The starting design is a 68-residue minibinder modelled against a LuxR family transcriptional regulator.

Target sequence: MEKTQDKLLFLLADDHSIIRQGLEIIIKELFLNATVNHANNLTETFSLVSNLNVDVLILDISFPEGNSLSIISEIIKIKPKTKVLIFTAYDEEFYALRYIKAGASGYLNKLSSEEEIKLAINNIIIKGKHISQSIQDKILESFISKKPLNPLEGLSDREMEVAILLVKGYGNLEISYMLNIKQNTISTLKNRIFQKLEINNLPSLIELFNLYGDSE

Starting binder sequence: KKELESLLSALKKVLSQKKDKMTQGEIDAIQELIDMISKYIDDDDDDDDDYDEDDLEEYAELFIFIFW

Computed backbone of the complex, before any changes:
């Protein structure tokens, strides 16, 4: 029996209050009596999930403390009934599979229409998941071929953050400042990126992003 | 290893209950994954390392997620 009571508890975790306020309006239109809590950082998010029986956590990828990926598996361990919907500006092609593998129940782009947001929330409540056919097909083809279709999927979130900034033309000092990571750590991550992708220079990284990045 | 047995049971349940909603290619893929996990669980065999246990668990969880 699905829990479709008017006492659904949502947690909105994004460091932008306008995003959380917009989502709350949409949620209240769908579920008049839903309880909606807010978090603006990962520490607060984990604390609220730990202390409340959250039905749906709507979670952004990027926070001041870093990426949200690290807390998803911990959340699922302590609250396996909580459904995590990733809601982010980050491109589904690069990030969705990683978050689904970590235990997220769905992935939705922040540029989605109000109707798409409502559909995703309903799918999470009714079906327990919201994932595009493209990502489902990726999972199947990855298994059949024994290799990822997109080699960028082999990068960790930290490595992906660095790779994206490298492709945008930022240098080590700028990336160090933007990600709050030491420059020698950036150099180490660059070497890992190049090793994992079997490349040896930045032009090759840019070409991989053009082929598999699908960001216009 | 105990997690793989639970995942194997869940995969068989997905196949038996959701087959009508799946293409033949999807059915074949789930069956192949079931076969690989079954072979890996073969007790006290020193597997030849053709299959990574973590990979099998990951695909099992993903297949259950997308088809269940």
């Amino acid at each position: 029996m699905e829990k479709t009571q008017d006492k659904l508890l949502f947690l909105l975790a994004d460091d932008h209050s306008i995003i959380r306020q917009g989502l709350e309006i949409i949620i209240k239109e769908l579920f008049l009596n839903a309880t909606v809590n807010h978090a603006n950082n990962l520490t607060e998010t984990f604390s609220l999930v730990s202390n409340l029986n959250v039905d749906v956590l709507i979670l952004d990828i990027s926070f001041p403390e870093g990426n949200s990926l690290s807390i998803i598996s911990e959340i699922i361990k302590i609250k396996p009934k909580t459904k995590v919907l990733i809601f982010t500006a980050y491109d589904e092609e690069f990030y969705a599979l990683r978050y689904i593998k970590a235990g997220a129940s769905g992935y939705l782009n922040k540029l989605s229409s109000e109707e798409e947001i409502k559909l995703a929330i309903n799918n999470i409540i009714i079906k327990g998941k919201h994932i595009s056919q493209s990502i489902q097909d990726k999972i199947l083809e990855s298994f059949i071929s024994k290799k990822p279709l997109n080699p960028l999927e082999g990068l960790s979130d930290r490595e992906m953050e660095v790779a994206i900034l490298l492709v945008k033309g930022y240098g080590n000092l700028e990336i160090s400042y933007m990600l709050n990571i030491k420059q020698n750590t950036i150099s180490t991550l660059k070497n890992r990126i190049f090793q994992k992708l079997e490349i040896n220079n930045l032009p090759s990284l840019i070409e991989l992003f053009n082929l598999y990045g699908d960001s216009e | 290893k105990k997690e793989l047995e639970s995942l194997l049971s869940a995969l068989k349940k997905v196949l038996s209950q959701k087959k009508d909603k799946m293409t033949q290619g999807e059915i074949d893929a789930i069956q192949e994954l079931i076969d690989m996990i079954s072979k890996y669980i073969d007790d006290d065999d020193d597997d030849d390392d053709d299959y990574d246990e973590d990979d099998l668990e990951e695909y099992a969880e993903l297949f259950i997620f997308i088809f269940w």

All structures here are predicted, and every effect on binding is a call made from the modelled interface, with nothing measured.

The binder rests on the target through its second and third helices. From helix 2, A29, E32, L33 and M36 gather around target F143, and E32 forms a salt bridge with target K146. On helix 3, E58 pairs with target K101, while Y59 lies against target S142 and F143 and hydrogen-bonds to S142. Binder L62, F63, F65 and I66 cover a largely nonpolar stretch of the target that includes L97, I100, I131, I139 and L140.

Q: What does E26L+L33R+F63W do to the starting design?

A: The variant underperforms by a wide margin in silico and cannot be placed reliably on the target. Binder E26 only grazes target L140, but L33 packs against target F143, and F63 against I139, L140 and F143. A charged arginine and a bulkier tryptophan could each disturb this nonpolar cluster, though their effects cannot be separated here.

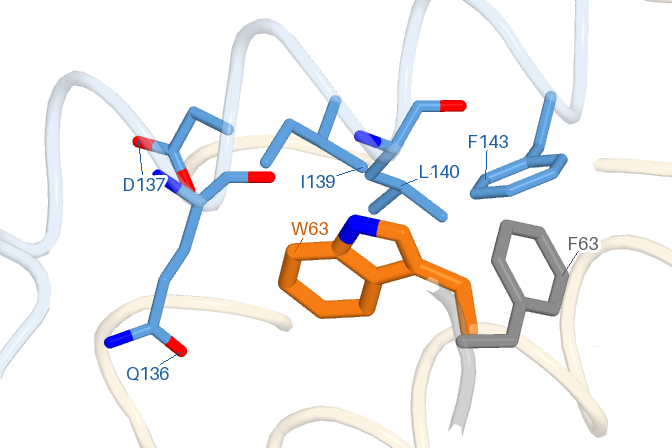
F63W is shown with target Q136, D137, I139, L140 and F143, with the old side chain in gray, the new one in orange and target residues in blue. Only one of the repeated predictions is pictured each time, with dashes for its possible hydrogen bonds; the text goes by what most predictions agree on, which may be fewer bonds.

Q: How does I66A, on helix 3, compare with the starting design?

A: It is expected to reduce affinity. Alanine keeps the backbone hydrogen bond to target K129 and adds one to Q136, but gives up the isoleucine's packing against Q136 and I139. Elsewhere, binder E58 stops packing against target K101, and binder E26 comes near the like-charged target D137. The added hydrogen bond apparently cannot make up for the missing nonpolar bulk.

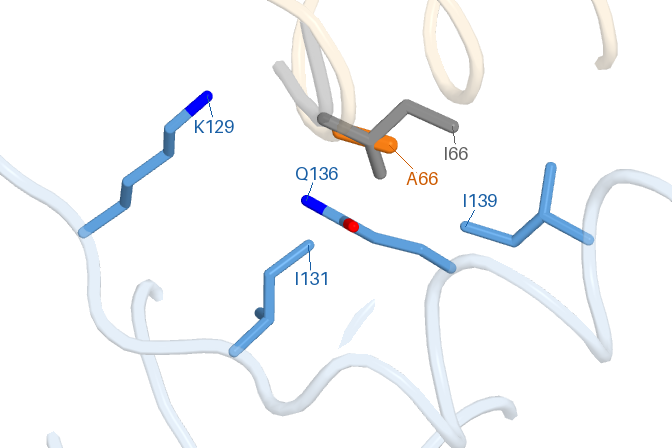
I66A is shown with target K129, I131, Q136 and I139.

Q: What is the effect of E3L+Y40V+D50P?

A: The predicted effect is strongly negative, and the binder's position becomes uncertain. None of the original residues, in helix 1, helix 2 and a loop respectively, touches the target consistently, so contacts do not explain the result. The substitutions may unsettle the binder's own fold, for example by restricting the loop with proline.

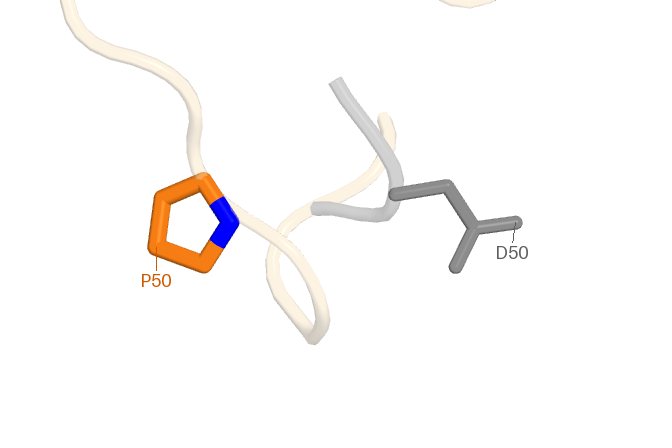
D50P is shown with the variant laid onto the earlier design's pose, with no target residue close enough to be drawn.

Q: What happens with L62E, on helix 3?

A: The calculation heavily disfavors it and finds no dependable binding arrangement. The leucine sits among target L97, K101 and I139. Glutamate might seem a good partner for the lysine, but it would also bring a charge against nonpolar side chains, and the cost of stripping away its water probably dominates.

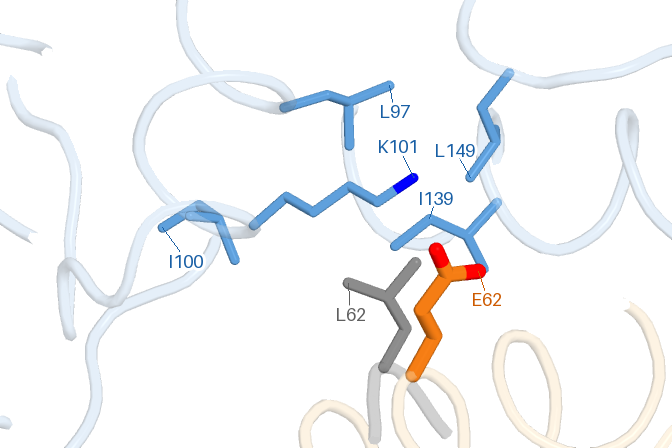
L62E is shown with target L97, I100, K101, I139 and L149.

Q: How does E26P, on helix 2, fare?

A: Predicted affinity is essentially unchanged. Proline packs against target L140, which the glutamate only brushes, and binder D50 gains a salt bridge with target K146. Proline is often tolerated near the start of a helix, which may apply here. The new contacts bring no clear benefit, so the starting design remains the best design so far.

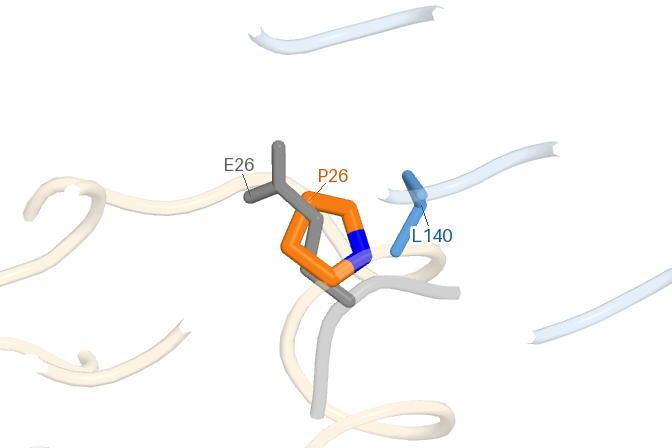
E26P is shown with target L140.

Q: What follows from E26K+Y59Q+F67I?

A: This combination is computed to be highly unfavorable and leaves the docking unresolved. Binder E26 and F67 have only glancing contact with target L140 and K129, respectively. Y59 is much more involved, lying against target S142 and F143 and hydrogen-bonding to S142. Losing its ring is a plausible cause, though the other substitutions may contribute.

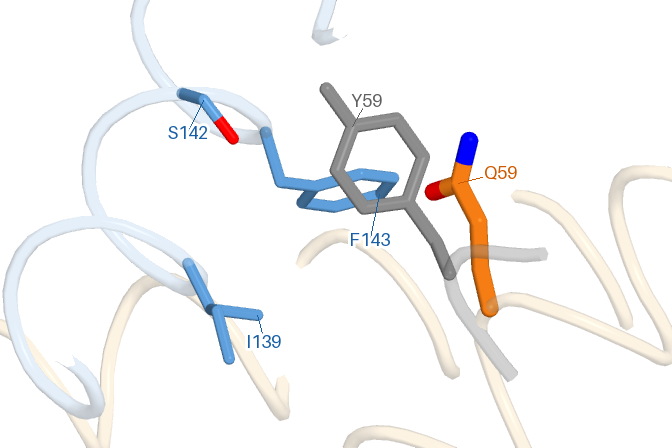
Y59Q is shown with target I139, S142 and F143.

Q: What does I66R do?

A: It is expected to reduce affinity sharply, and no trustworthy placement emerges. A long, charged side chain replaces the isoleucine that packs against target Q136 and I139, close to the positive target K129. Together with I66A, this suggests that the site prefers a medium-sized hydrophobic residue.

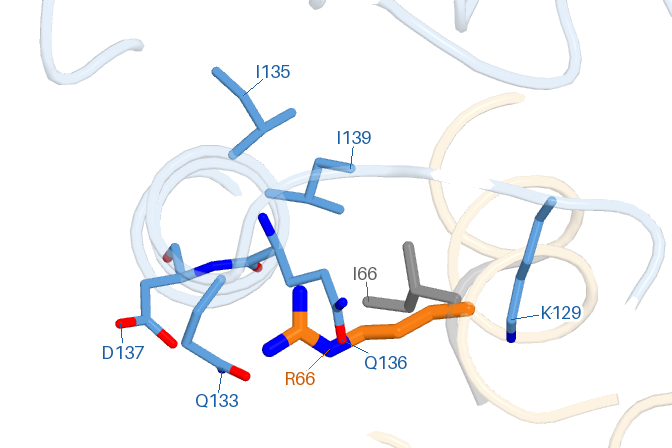
I66R is shown with target K129, Q133, I135, Q136, D137 and I139, with the variant laid onto the earlier design's pose.

Q: How does L33F, on helix 2, compare with the best design so far?

A: It underperforms badly in silico. Phenylalanine packs against target F143 just as leucine does, so the contacts offer no explanation. One possibility is that the larger, rigid ring crowds the neighboring binder residues around F143.

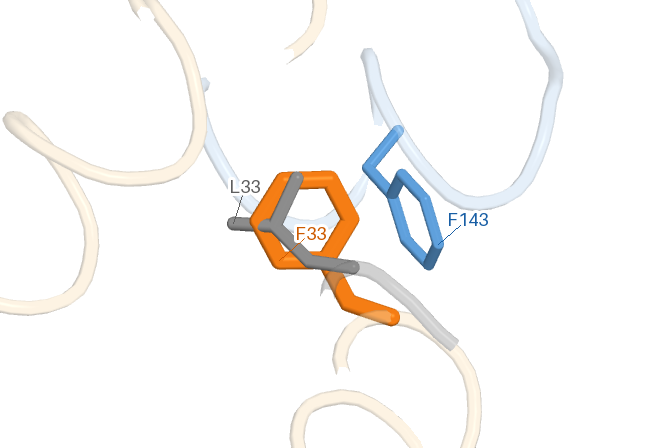
L33F is shown with target F143.

Q: What is the outcome of Y59V?

A: The predicted effect is large and negative, with the binder no longer settling convincingly on the target. Valine is probably too short to reproduce the tyrosine's packing against target S142 and F143, has no hydroxyl, and is less suited to a helix. This single substitution shows that position 59 matters, but not which of these properties counts most.

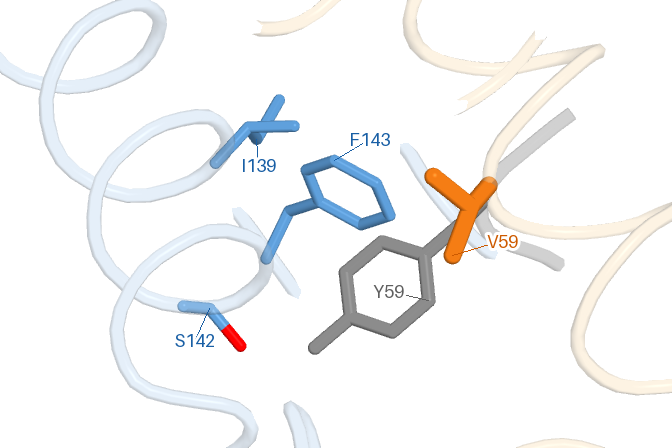
Y59V is shown with target I139, S142 and F143.

Q: What comes of L62Q+F63Y+F65I, all on helix 3?

A: The variant is strongly disfavored by the calculation, and its modelled position is unreliable. Glutamine adds polarity where L62 meets target L97 and I139, and tyrosine adds a hydroxyl where F63 meets target I139, L140 and F143. Isoleucine removes the F65 ring that lies against target I100, S105, K129 and I131. Any of these could spoil the packing.

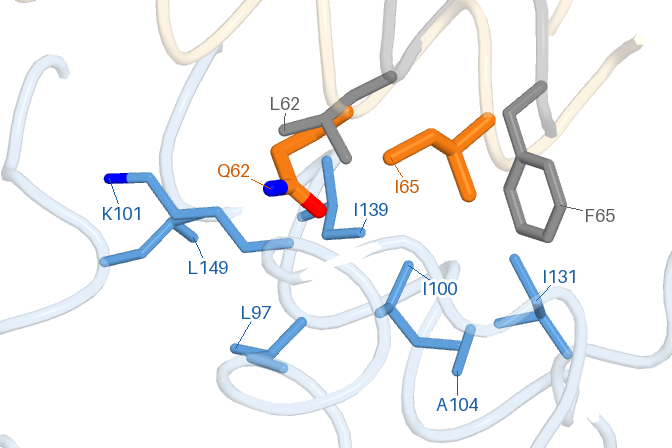
L62Q and F65I are shown with target L97, I100, K101, A104, I131, I139 and L149.

Q: How does E58R+Y59W+F65H fare?

A: A steep drop in affinity is expected. Arginine at 58 loses the salt bridge to target K101 and makes no lasting contact. Tryptophan at 59 packs against target I139, S142 and F143 but lacks the tyrosine's hydrogen bonds. Histidine at 65 hydrogen-bonds to the backbone of target A104, while the phenylalanine's packing and its backbone bond to K129 disappear. The lost charge pair and nonpolar coverage are both reasonable suspects.

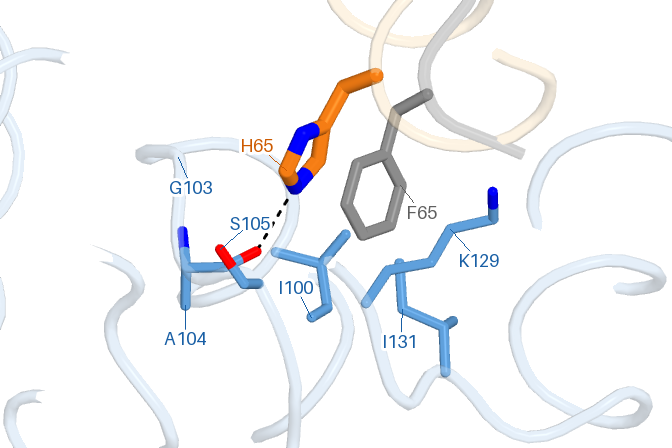
F65H is shown with target I100, G103, A104, S105, K129 and I131.

Q: What does Y51F, in the loop before helix 3, do?

A: It outperforms the starting design in silico and becomes the best design so far. The tyrosine has no consistent target contact, whereas phenylalanine packs against target F143 and K146. Removing the hydroxyl probably lets the ring settle against F143 and the lysine's hydrocarbon stem. Binder M36 also gains packing against K146. The predicted gain comes even though binder Y59 loses a hydrogen bond to target S142 and binder D55 approaches the like-charged target E153.

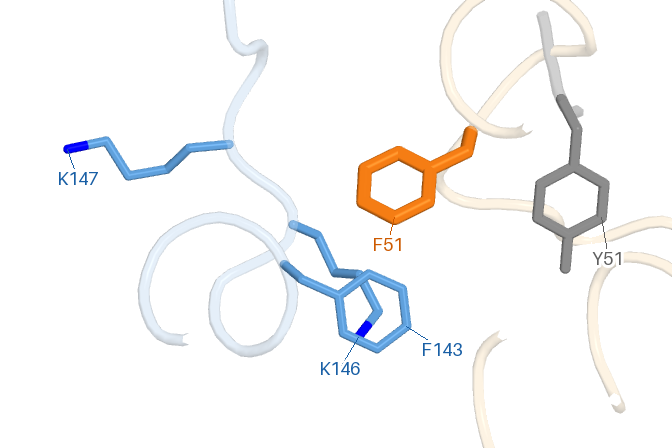
Y51F is shown with target F143, K146 and K147.

Q: What happens when G25K+Y59F+W68Q is added to the Y51F design?

A: The combination is expected to enhance affinity, and all three substitutions are carried forward. Lysine at 25, on helix 2, reaches target L140 and I144, presumably with its hydrocarbon stem, where glycine makes no steady contact. Phenylalanine at 59 keeps the packing against target S142, F143 and L149 that tyrosine has in the Y51F design, but loses contact with I139 and the hydrogen bonds to the target backbone. Glutamine at 68 preserves a backbone hydrogen bond to target K129. Binder F63 and F67 also let go of target L140, and binder L62 of target L149.

No single substitution can take the credit. Still, set beside Y59V, the result suggests that position 59 needs its ring more than its hydroxyl.

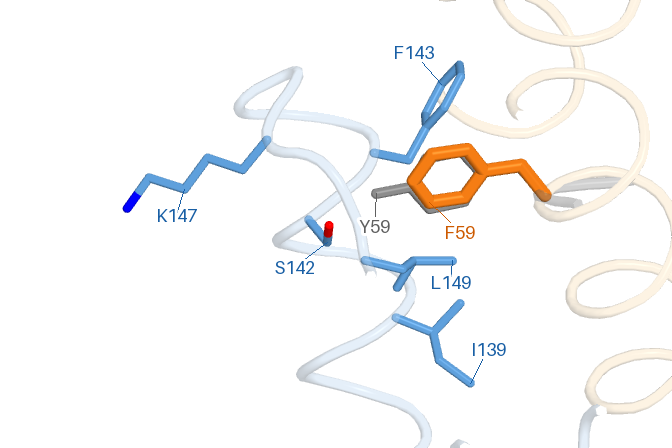
Y59F is shown with target I139, S142, F143, K147 and L149.

Q: How does K25R+D55S+F63Y compare with the best design so far?

A: It is computed to be very unfavorable. Arginine at 25 trades packing against target L140 and I144 for a salt bridge with E141. Serine at 55 just brushes target E153, where aspartate has no steady contact. Tyrosine at 63 still packs against target I139 and F143, and binder F59 gains contact with I139. The lost packing at 25 or a hydroxyl in nonpolar surroundings at 63 may outweigh these additions, but neither is tested alone.

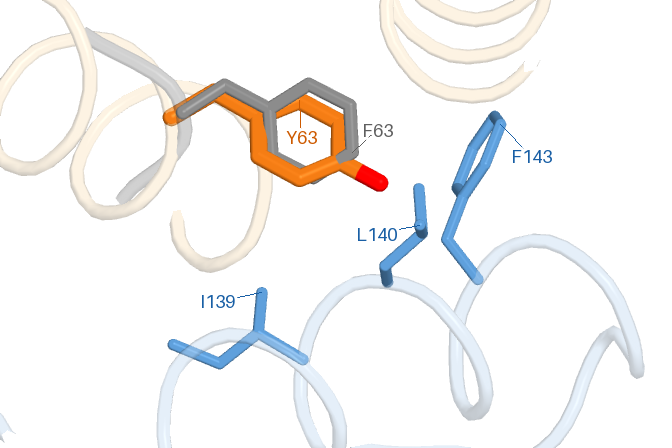
F63Y is shown with target I139, L140 and F143.

Q: What is the effect of E58D, on helix 3?

A: The predicted effect is neutral, and the substitution is not kept. The shorter aspartate retains the salt bridge and packing with target K101. It no longer reaches target L149, which binder L62 now touches. The negative charge seems to matter more here than side-chain length.

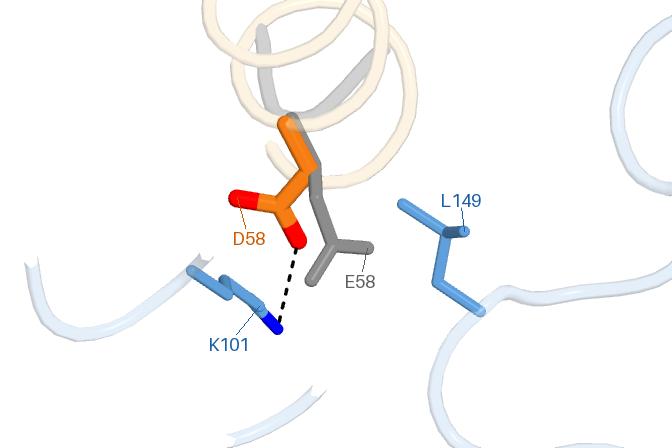
E58D is shown with target K101 and L149.

The best design overall carries G25K+Y51F+Y59F+W68Q. It far outperforms the starting design in silico, and its interface is predicted with confidence.

Final binder sequence: KKELESLLSALKKVLSQKKDKMTQKEIDAIQELIDMISKYIDDDDDDDDDFDEDDLEEFAELFIFIFQ

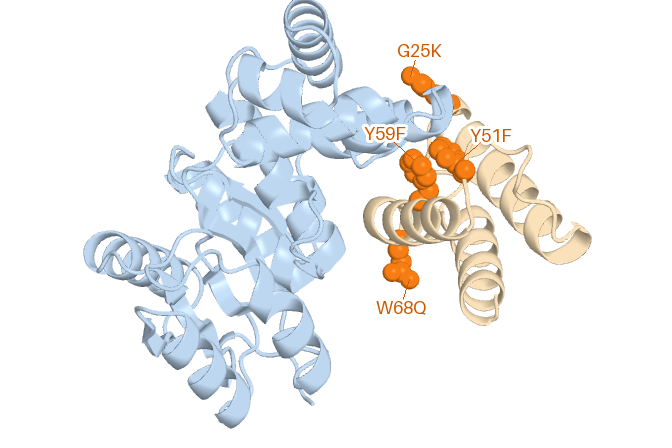
The final complex is shown with the target in pale blue, the binder in pale orange and the side chains that differ from the start as orange spheres.

The predictions favor a binder that surrounds target F143 with well-fitted nonpolar groups: A29, L33 and M36 from helix 2, F51 from the loop, and F59 and F63 from helix 3. Along helix 3, they favor leucine at 62 against target L97 and I139, and isoleucine at 66 against Q136 and I139. Phenylalanine at 65 covers target I100 and I131, although support for F63 and F65 comes only from combined substitutions. Around the edge, the favored design has an acidic residue at 58 for target K101, E32 for target K146, and K25 lying across target L140 and I144.

The calculations argue against charge at 62 or 66, small side chains at 59 or 66, and phenylalanine at 33. Less conclusively, they discourage tyrosine or tryptophan at 63 and giving up nonpolar packing for a new hydrogen bond or salt bridge.